The target is the flagellar transcriptional regulator FlhC from a Gammaproteobacteria bacterium.

Target sequence: MNLEETAVLLLLRSQHLDVGTIMDLLDLGDREFREMTTRNSQIHELLEARRQGTLPAIEVEPKQCLACSEWFMPYASERYCSDPCKVAGNIQNV

Starting antibody Fv, with heavy (H:) and light (L:) chains each numbered sequentially: VH: EVQLVESGGGLVQPGGSLRLSCAASGFTFSDYWMNWVRQAPGKGLEWVANINKNGILIYYVDSVRGRFTISRDNAKNSLYLQMNSLRAEDTAVYYCARDRRKQYFFAQYSFDYWGQGTLVTVSS VL: DIQMTQSPSTLSASVGDRVTITCRASQSIDSLLAWYQQKPRKAPKLLIYKASRLQSGVPSRFSGSGSGTEFTLTISSLQPDDFATYYCQQANSLPPTFGGGTKVEIK

Backbone model:
């Protein structure tokens, strides 16, 4: 399983990201995504679960960093993707 | 369409400084990571630095770390490279390049649009 | 850093020839490889990304293949516009690194 397939599997577990957004984030076209779905049954199963509304809840969702808006997988309740972004956010008094 | 125009190159003595600019148009500048890539005369390509959409995440090639500073001003659609303590080996054409991918963690580092470059010559 | 080794460094060919350029990475980069074309005193132009995907506006005679550490760029029938220098670039990790280039010259 390559990096793209791993990333798709990770992001497809999100309750909040739609498939179109996931494809845009990973720079995937329709043909490339269809081929990936054909090759990887786990991707197919997640797409079916999404369509049926049966995705298991995940404890941590992908989020946008409060400082730089980059998508990341937070550890626990993190809101910043990195230490530089955390420092930047703590300087801003809002 | 997409345009990137570099400026600020010139002749400078070793130890000197220059500030390069890159004016962007034809796309939403703030949606893209930006890069500087250089090419010494008659040589291959060397990536120099990048900067994420809002300027917080910044990376440099080791040979310029501590001497060069990349920055951007999204209100002016502009990318900058401040080059200090210049050395002869910094002599190159400097290109402004747009990253093809917008997302840091799951994107590849491919440069889909390039400016025409600005020449920096570091010589006594 | 991931080193990119490109071969040959110079290639002589005639219009109509099939041209193949190879690129090797010092470690696996999956399919995260780009190919660029550069003409003298011009900026590089992206041809191929993700090893095999054609950038918009690039002629279909260009194709890329490979994954892991071994990659190829193929020009199926060389045209006069294709005499240039070609660079591979690993797009997998920072710092992005380029091959040494392959100059395609008229025979």
């Amino acid at each position: 399983m390559n990096l793209e397939e791993t990333a798709v599997l990770l992001l497809l577990r999100s309750q909040h990201l739609d498939v179109g957004t996931i494809m845009d984030l990973l720079d995937l076209g329709d043909r490339e995504f269809r081929e990936m779905t054909t090759r990887n049954s786990q991707i197919h199963e997640l797409l079916e679960a999404r369509r049926q509304g049966t995705l298991p809840a995940i404890e941590v969702e992908p989020k946008q960093c409060l400082a730089c808006s980059e998508w990341f997988m937070p550890y626990a309740s993190e809101r910043y993707c990195s230490d530089p972004c955390k420092v930047a956010g703590n300087i801003q008094n809002v | 369409e997409v345009q990137l125009v570099e400026s600020g190159g010139g002749l400078v003595q070793p130890g000197g400084s220059l500030r390069l600019s890159c004016a962007a148009s034809g796309f939403t500048f703030s949606d893209y990571w930006m890069n500087w890539v250089r090419q010494a005369p008659g040589k291959g390509l060397e990536w120099v630095a990048n900067i994420n959409k809002n300027g917080i995440l910044i990376y440099y090639v080791d040979s310029v770390r501590g001497r060069f500073t990349i920055s951007r001003d999204n209100a002016k659609n502009s990318l900058y490279l401040q080059m200090n303590s210049l050395r002869a080996e910094d002599t190159a054409v400097y290109y402004c390049a747009r990253d093809r991918r917008k997302q840091y963690f799951f994107a590849q580092y491919s440069f889909d649009y390039w400016g025409q470059g600005t020449l920096v010559t570091v010589s006594s | 850093d991931i080193q990119m080794t490109q071969s040959p460094s110079t290639l002589s060919a005639s219009v109509g020839d099939r041209v193949t350029i190879t690129c090797r990475a010092s470690q696996s980069i999956d399919s995260l490889l780009a190919w660029y074309q550069q003409k003298p005193r011009k900026a590089p132009k992206l041809l191929i990304y993700k090893a095999s995907r054609l950038q918009s506006g690039v002629p279909s005679r260009f194709s890329g293949s490979g994954s892991g550490t071994e990659f190829t760029l193929t020009i199926s029938s060389l045209q006069p516009d294709d005499f240039a220098t070609y660079y591979c670039q690993q797009a997998n990790s920072l710092p992005p690194t380029f091959g040494g280039g392959t100059k395609v010259e008229i025979k």

None of these binders has been made or tested, and all structures and binding effects are computed predictions.

## Trial 1: H:Arg100Asp

The H:Arg100Asp variant is predicted to be a worse binder than the starting design, which remains the running best. In CDR-H3, H:Arg100 forms a salt bridge with target Asp27. The aspartate cannot be placed reliably, but it probably exchanges that attraction for repulsion between like charges.

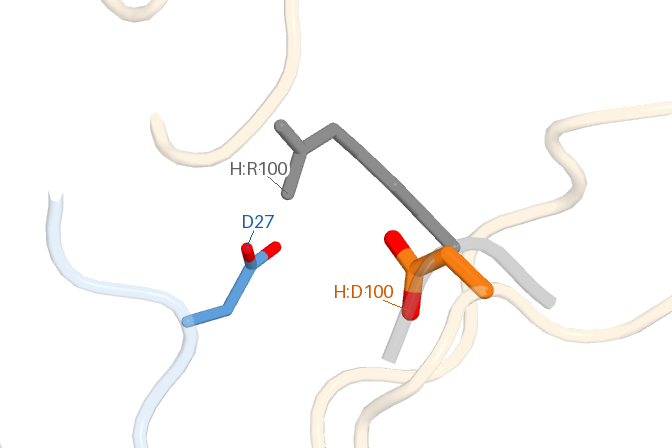
H:Arg100Asp beside target Asp27, with the old side chain gray, the new one orange and the target blue. Only one of the repeated predictions is pictured each time, with dashes for its possible hydrogen bonds; some don't hold up in repeat predictions, and the text doesn't count them.

## Trial 2: H:Gln103Tyr

Predicted affinity for H:Gln103Tyr is essentially unaltered, and the substitution is not kept. The CDR-H3 glutamine rests against target Trp71, while tyrosine reaches both Trp71 and Leu25. The broader contact of the aromatic ring brings no evident advantage.

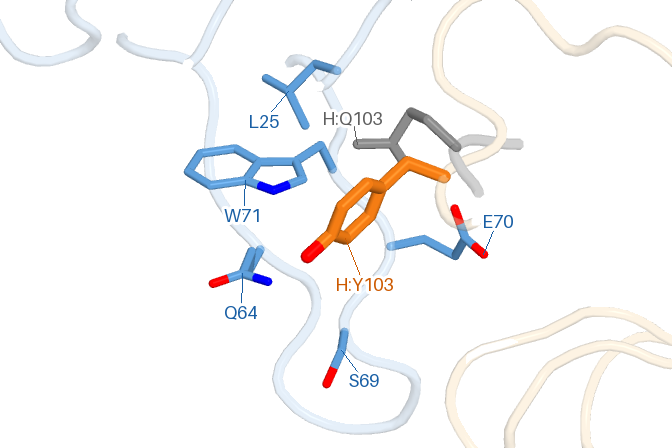
H:Gln103Tyr with target Leu25, Gln64, Ser69, Glu70 and Trp71.

## Trial 3: L:Asn92Leu

With L:Asn92Leu, predicted binding goes up, and the variant becomes the running best. Both side chains at this CDR-L3 position only graze target Leu3, so the contacts do not explain the gain. A nonpolar residue may simply suit the neighborhood of a leucine better than an amide does.

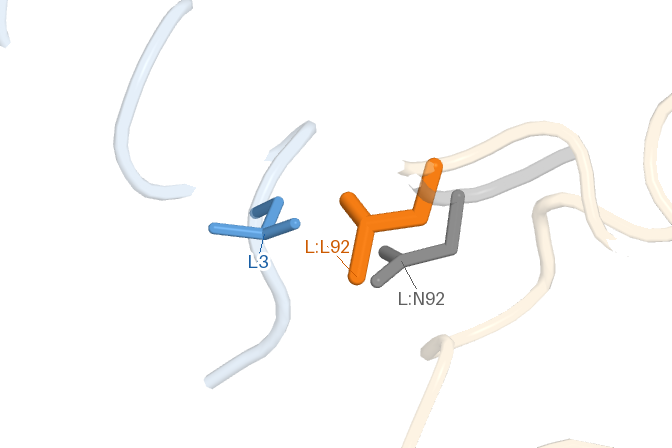
L:Asn92Leu beside target Leu3.

## Trial 4: H:Lys53Tyr

With H:Lys53Tyr in place, computed binding is weaker than for the running best, so lysine stays. This CDR-H2 lysine makes only marginal contact with target Glu70, whereas tyrosine lies against it and forms a hydrogen bond. A positive charge near the carboxylate may be worth more than those neutral contacts, since electrostatic attraction acts at a distance.

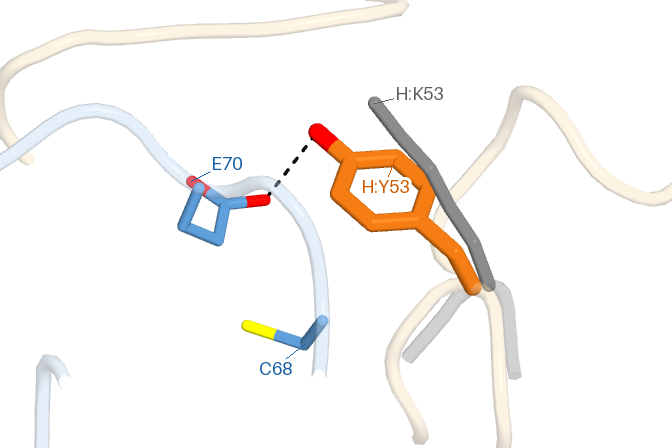
H:Lys53Tyr with target Cys68 and Glu70.

## Trial 5: L:Lys50Arg

The L:Lys50Arg variant, modelled with the target, is seemingly no different as a binder and is set aside. In CDR-L2, lysine forms a salt bridge with target Glu4 and hydrogen bonds to the backbone of Leu26 and Asp27. Arginine preserves these and adds salt bridges to target Asp27 and Glu32. The cost of stripping water from the charged groups may offset the added pairing.

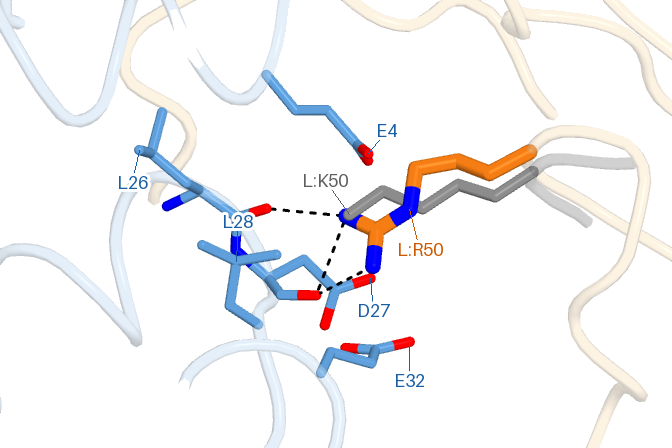
L:Lys50Arg among target Glu4, Leu26, Asp27, Leu28 and Glu32.

## Trial 6: L:Leu92Phe

The L:Leu92Phe variant is predicted to be about as good a binder as the running best, which keeps its leucine. Phenylalanine settles against target Leu3, which leucine only brushes. Elsewhere, H:Phe106 gains contact with target Leu3 and Glu4, and L:Arg53 hydrogen-bonds to the Asp27 backbone. However, H:Phe105 loses target Met73 and L:Asp30 loses its packing against Leu3, so the changes may cancel.

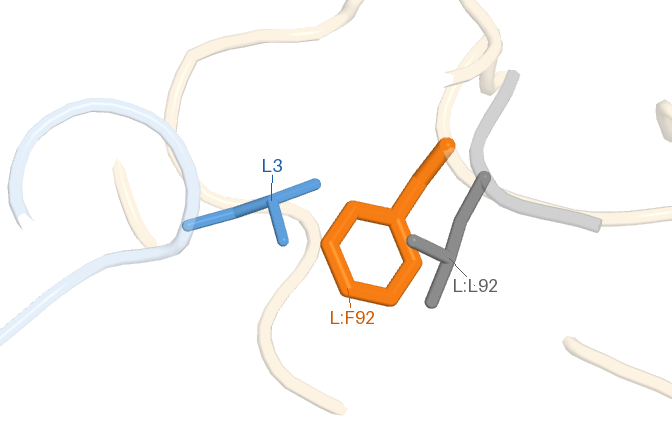
L:Leu92Phe beside target Leu3.

## Trial 7: H:Asn52Asp

Predicted affinity for H:Asn52Asp is compromised, and the substitution is dropped. The CDR-H2 asparagine lightly touches target Cys68 and Glu70, while aspartate retains only the touch on Cys68. Packing against that cysteine passes from H:Asn54 to H:Ile56, and L:Arg53 gains a salt bridge with target Glu4. A plausible liability is the new negative charge near Glu70.

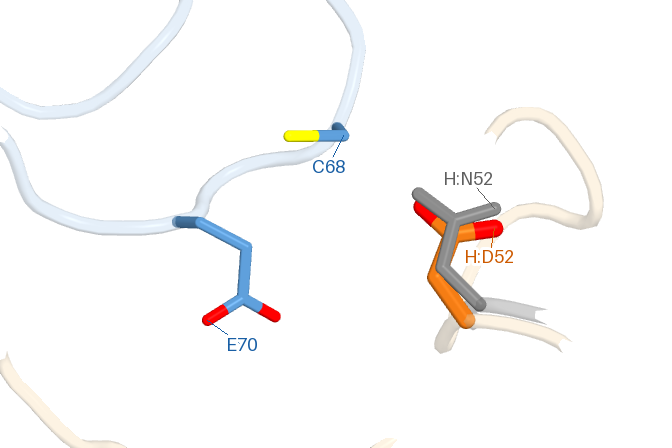
H:Asn52Asp with target Cys68 and Glu70.

## Trial 8: H:Asn52Phe

Modelled binding goes down with H:Asn52Phe, leaving the running best unchanged. The ring presses against target Glu70, replacing the light contacts of asparagine, and may shield the carboxylate from water without offering a hydrogen bond. Together with the aspartate result, this suggests a preference for a small, neutral, polar residue.

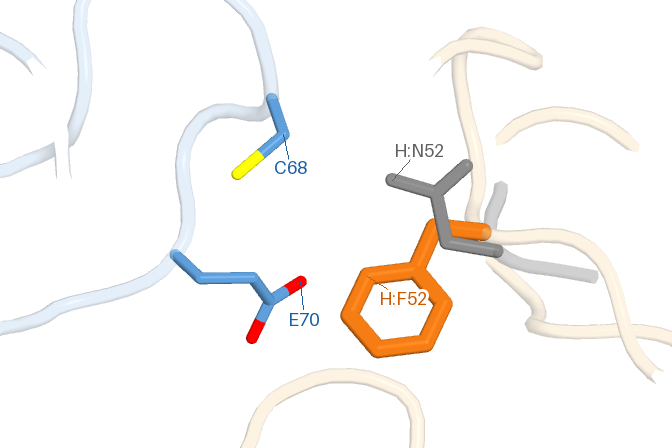
H:Asn52Phe with target Cys68 and Glu70.

## Trial 9: H:Ala107Pro

With H:Ala107Pro in place, predicted binding is stronger than for the running best, and the substitution is carried forward alongside L:Asn92Leu. Neither residue makes persistent contact with the target, so direct interactions offer no explanation. Proline restricts backbone rotation and may hold CDR-H3 in a shape that suits the interface.

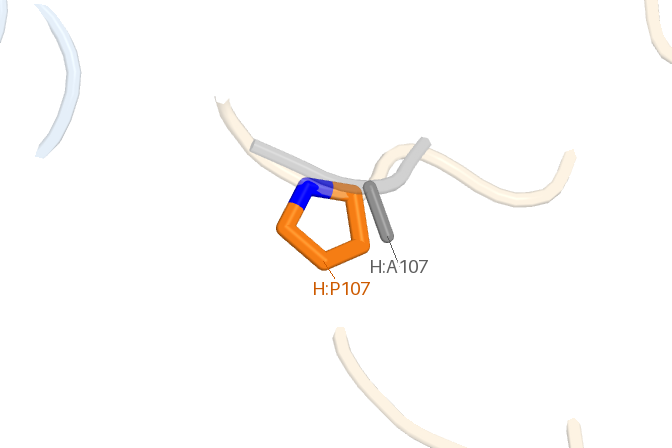
H:Ala107Pro, with no target residue near enough to be drawn.

## Trial 10: L:Leu92Phe

The L:Leu92Phe variant, now modelled with H:Pro107 present, is seemingly a weaker binder than the running best, so leucine stays. Phenylalanine again makes fuller contact with target Leu3, but L:Asp30 loses its packing against target Asn2. In both backgrounds the ring appears to disturb L:Asp30, and this time no gains appear elsewhere. A substitution that is neutral in one design can be costly in a close relative.

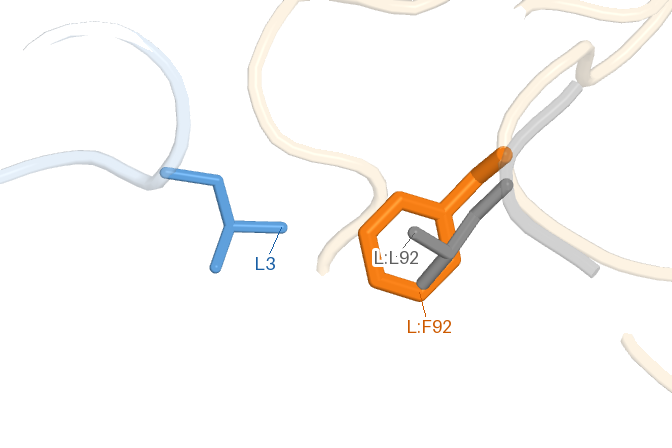
L:Leu92Phe next to target Leu3.

## Trial 11: H:Tyr104Trp

The H:Tyr104Trp variant is expected to bind about as well as the running best and is not adopted. The CDR-H3 tyrosine skims target Leu25, Glu70 and Trp71, whereas tryptophan leans on Glu70. The larger ring seems to redistribute contact without improving it.

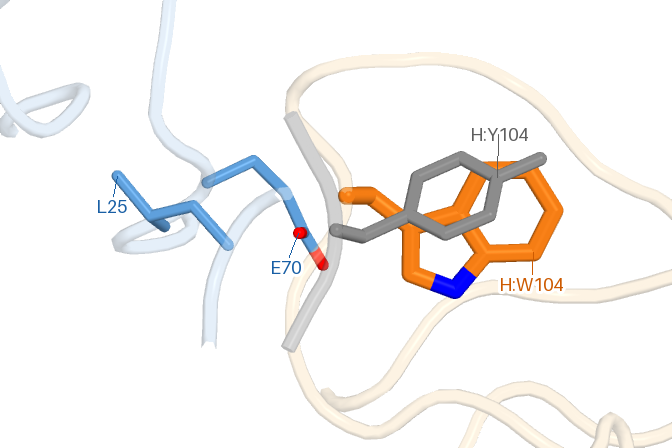
H:Tyr104Trp with target Leu25 and Glu70.

## Trial 12: H:Leu57Phe

Computed affinity for H:Leu57Phe is reduced, and leucine is retained. In CDR-H2, H:Leu57 sits against Pro84 and Cys85 in a target helix, but phenylalanine finds no lasting contact. Both are hydrophobic, so the difference probably lies in shape, with the branched chain fitting where a flat ring does not.

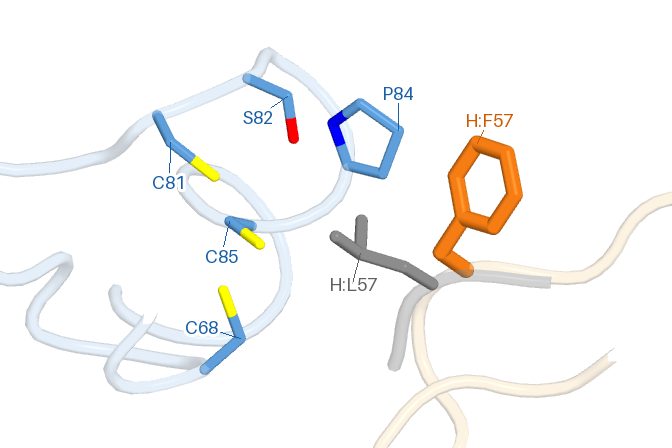
H:Leu57Phe with target Cys68, Cys81, Ser82, Pro84 and Cys85.

## Trial 13: H:Ile56Ala

With H:Ile56Ala, predicted binding falls, and the running best stands. The CDR-H2 isoleucine covers a nonpolar patch formed by target Ala67, Pro84, Cys85 and Ala88. Alanine scarcely reaches Pro84 and Cys85, and L:Asp30 also loses contact with target Asn2. A methyl group is probably too small to cover this patch.

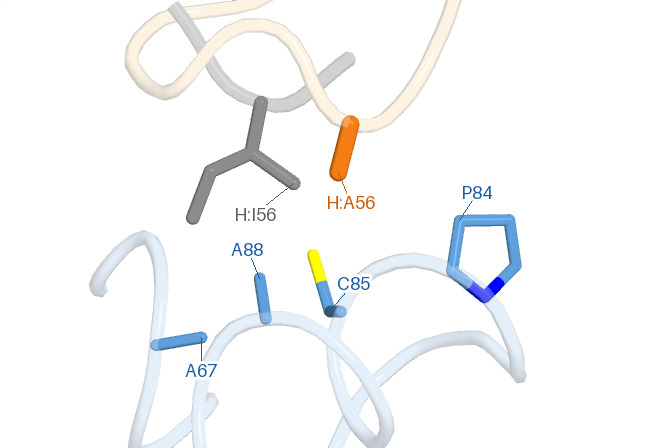
H:Ile56Ala with target Ala67, Pro84, Cys85 and Ala88.

## Trial 14: L:Asp30Arg

With L:Asp30Arg in place, modelled binding is weaker than for the running best, so aspartate is kept. In CDR-L1, it nestles against target Asn2 and Leu3 and hydrogen-bonds to the Leu3 backbone, while arginine merely grazes Leu3. Exposed backbone amides at the start of a helix often favor a short carboxylate, which may be the case here.

The interface also shifts. H:Gln103 gains a hydrogen bond to target Asp24, H:Phe105 makes a backbone-to-backbone bond with Leu25, and H:Gln108 meets Asp27, while L:Lys50 loses its bond to the Leu26 backbone.

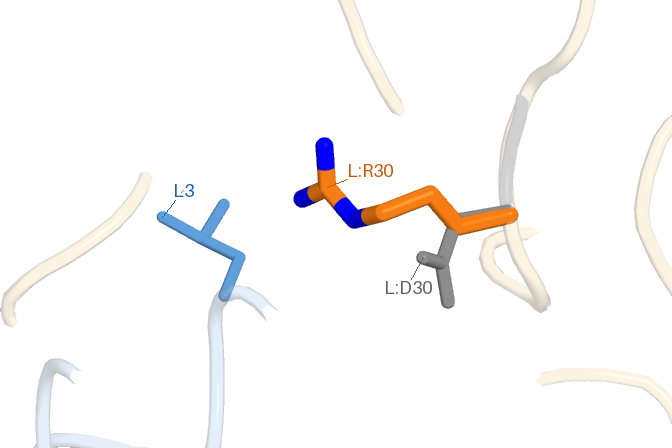
L:Asp30Arg beside target Leu3, with the old binder superposed on the new pose.

## Trial 15: H:Gln103Ser

The H:Gln103Ser variant, modelled in the complex, is seemingly a stronger binder and becomes the running best. Serine keeps the glutamine's contact with target Leu25 and adds a hydrogen bond to its backbone. Nearby, H:Tyr104 gains packing against target Phe72 and Met73, and H:Phe105 against Pro62. The hydrogen bond from H:Trp33 to target Glu70 is lost, as is the salt bridge from L:Arg53 to Glu32. A short hydroxyl side chain may let the loop seat more closely than glutamine or tyrosine allows.

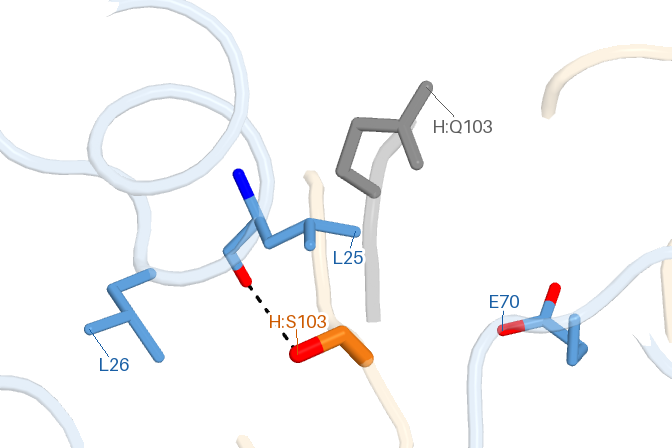
H:Gln103Ser with target Leu25, Leu26 and Glu70, with the old binder superposed on the new pose.

## What the predictions favor

The best design overall is L:Asn92Leu + H:Ala107Pro + H:Gln103Ser. It is predicted to bind far better than the starting design, although its interface is modelled with only moderate confidence.

Final sequence: VH: EVQLVESGGGLVQPGGSLRLSCAASGFTFSDYWMNWVRQAPGKGLEWVANINKNGILIYYVDSVRGRFTISRDNAKNSLYLQMNSLRAEDTAVYYCARDRRKSYFFPQYSFDYWGQGTLVTVSS VL: DIQMTQSPSTLSASVGDRVTITCRASQSIDSLLAWYQQKPRKAPKLLIYKASRLQSGVPSRFSGSGSGTEFTLTISSLQPDDFATYYCQQALSLPPTFGGGTKVEIK

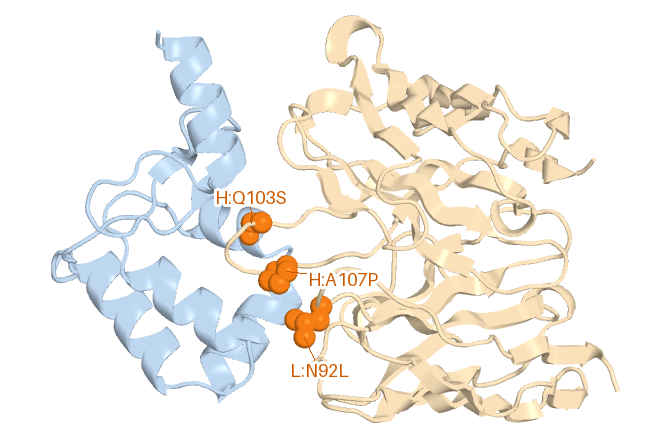
The final complex, with the target pale blue, the binder pale orange and the substituted side chains as orange spheres.

The predictions favor positive charges facing the target's acidic residues: H:Arg100 at Asp27, H:Lys53 at Glu70, and L:Lys50 and L:Arg53 at Glu4. They favor branched aliphatic side chains at H:56 and H:57 against target Pro84 and Cys85. Aromatic residues at H:104 to H:106 supply much of the remaining packing, with H:Phe105 spanning target Leu10, Leu11, Pro62 and Trp71 to Met73. The short polar side chains of H:Ser103 and L:Asp30 suit the target backbone, while H:Pro107 and L:Leu92 help with little or no direct contact.

The predictions disfavor reversing the charge at H:100 or L:30, replacing H:Lys53 with tyrosine, placing an acid at H:52 and shrinking H:56. Phenylalanine is best avoided at H:52, H:57 and L:92. None of the larger aromatic side chains tried improves predicted binding, even where it adds contact.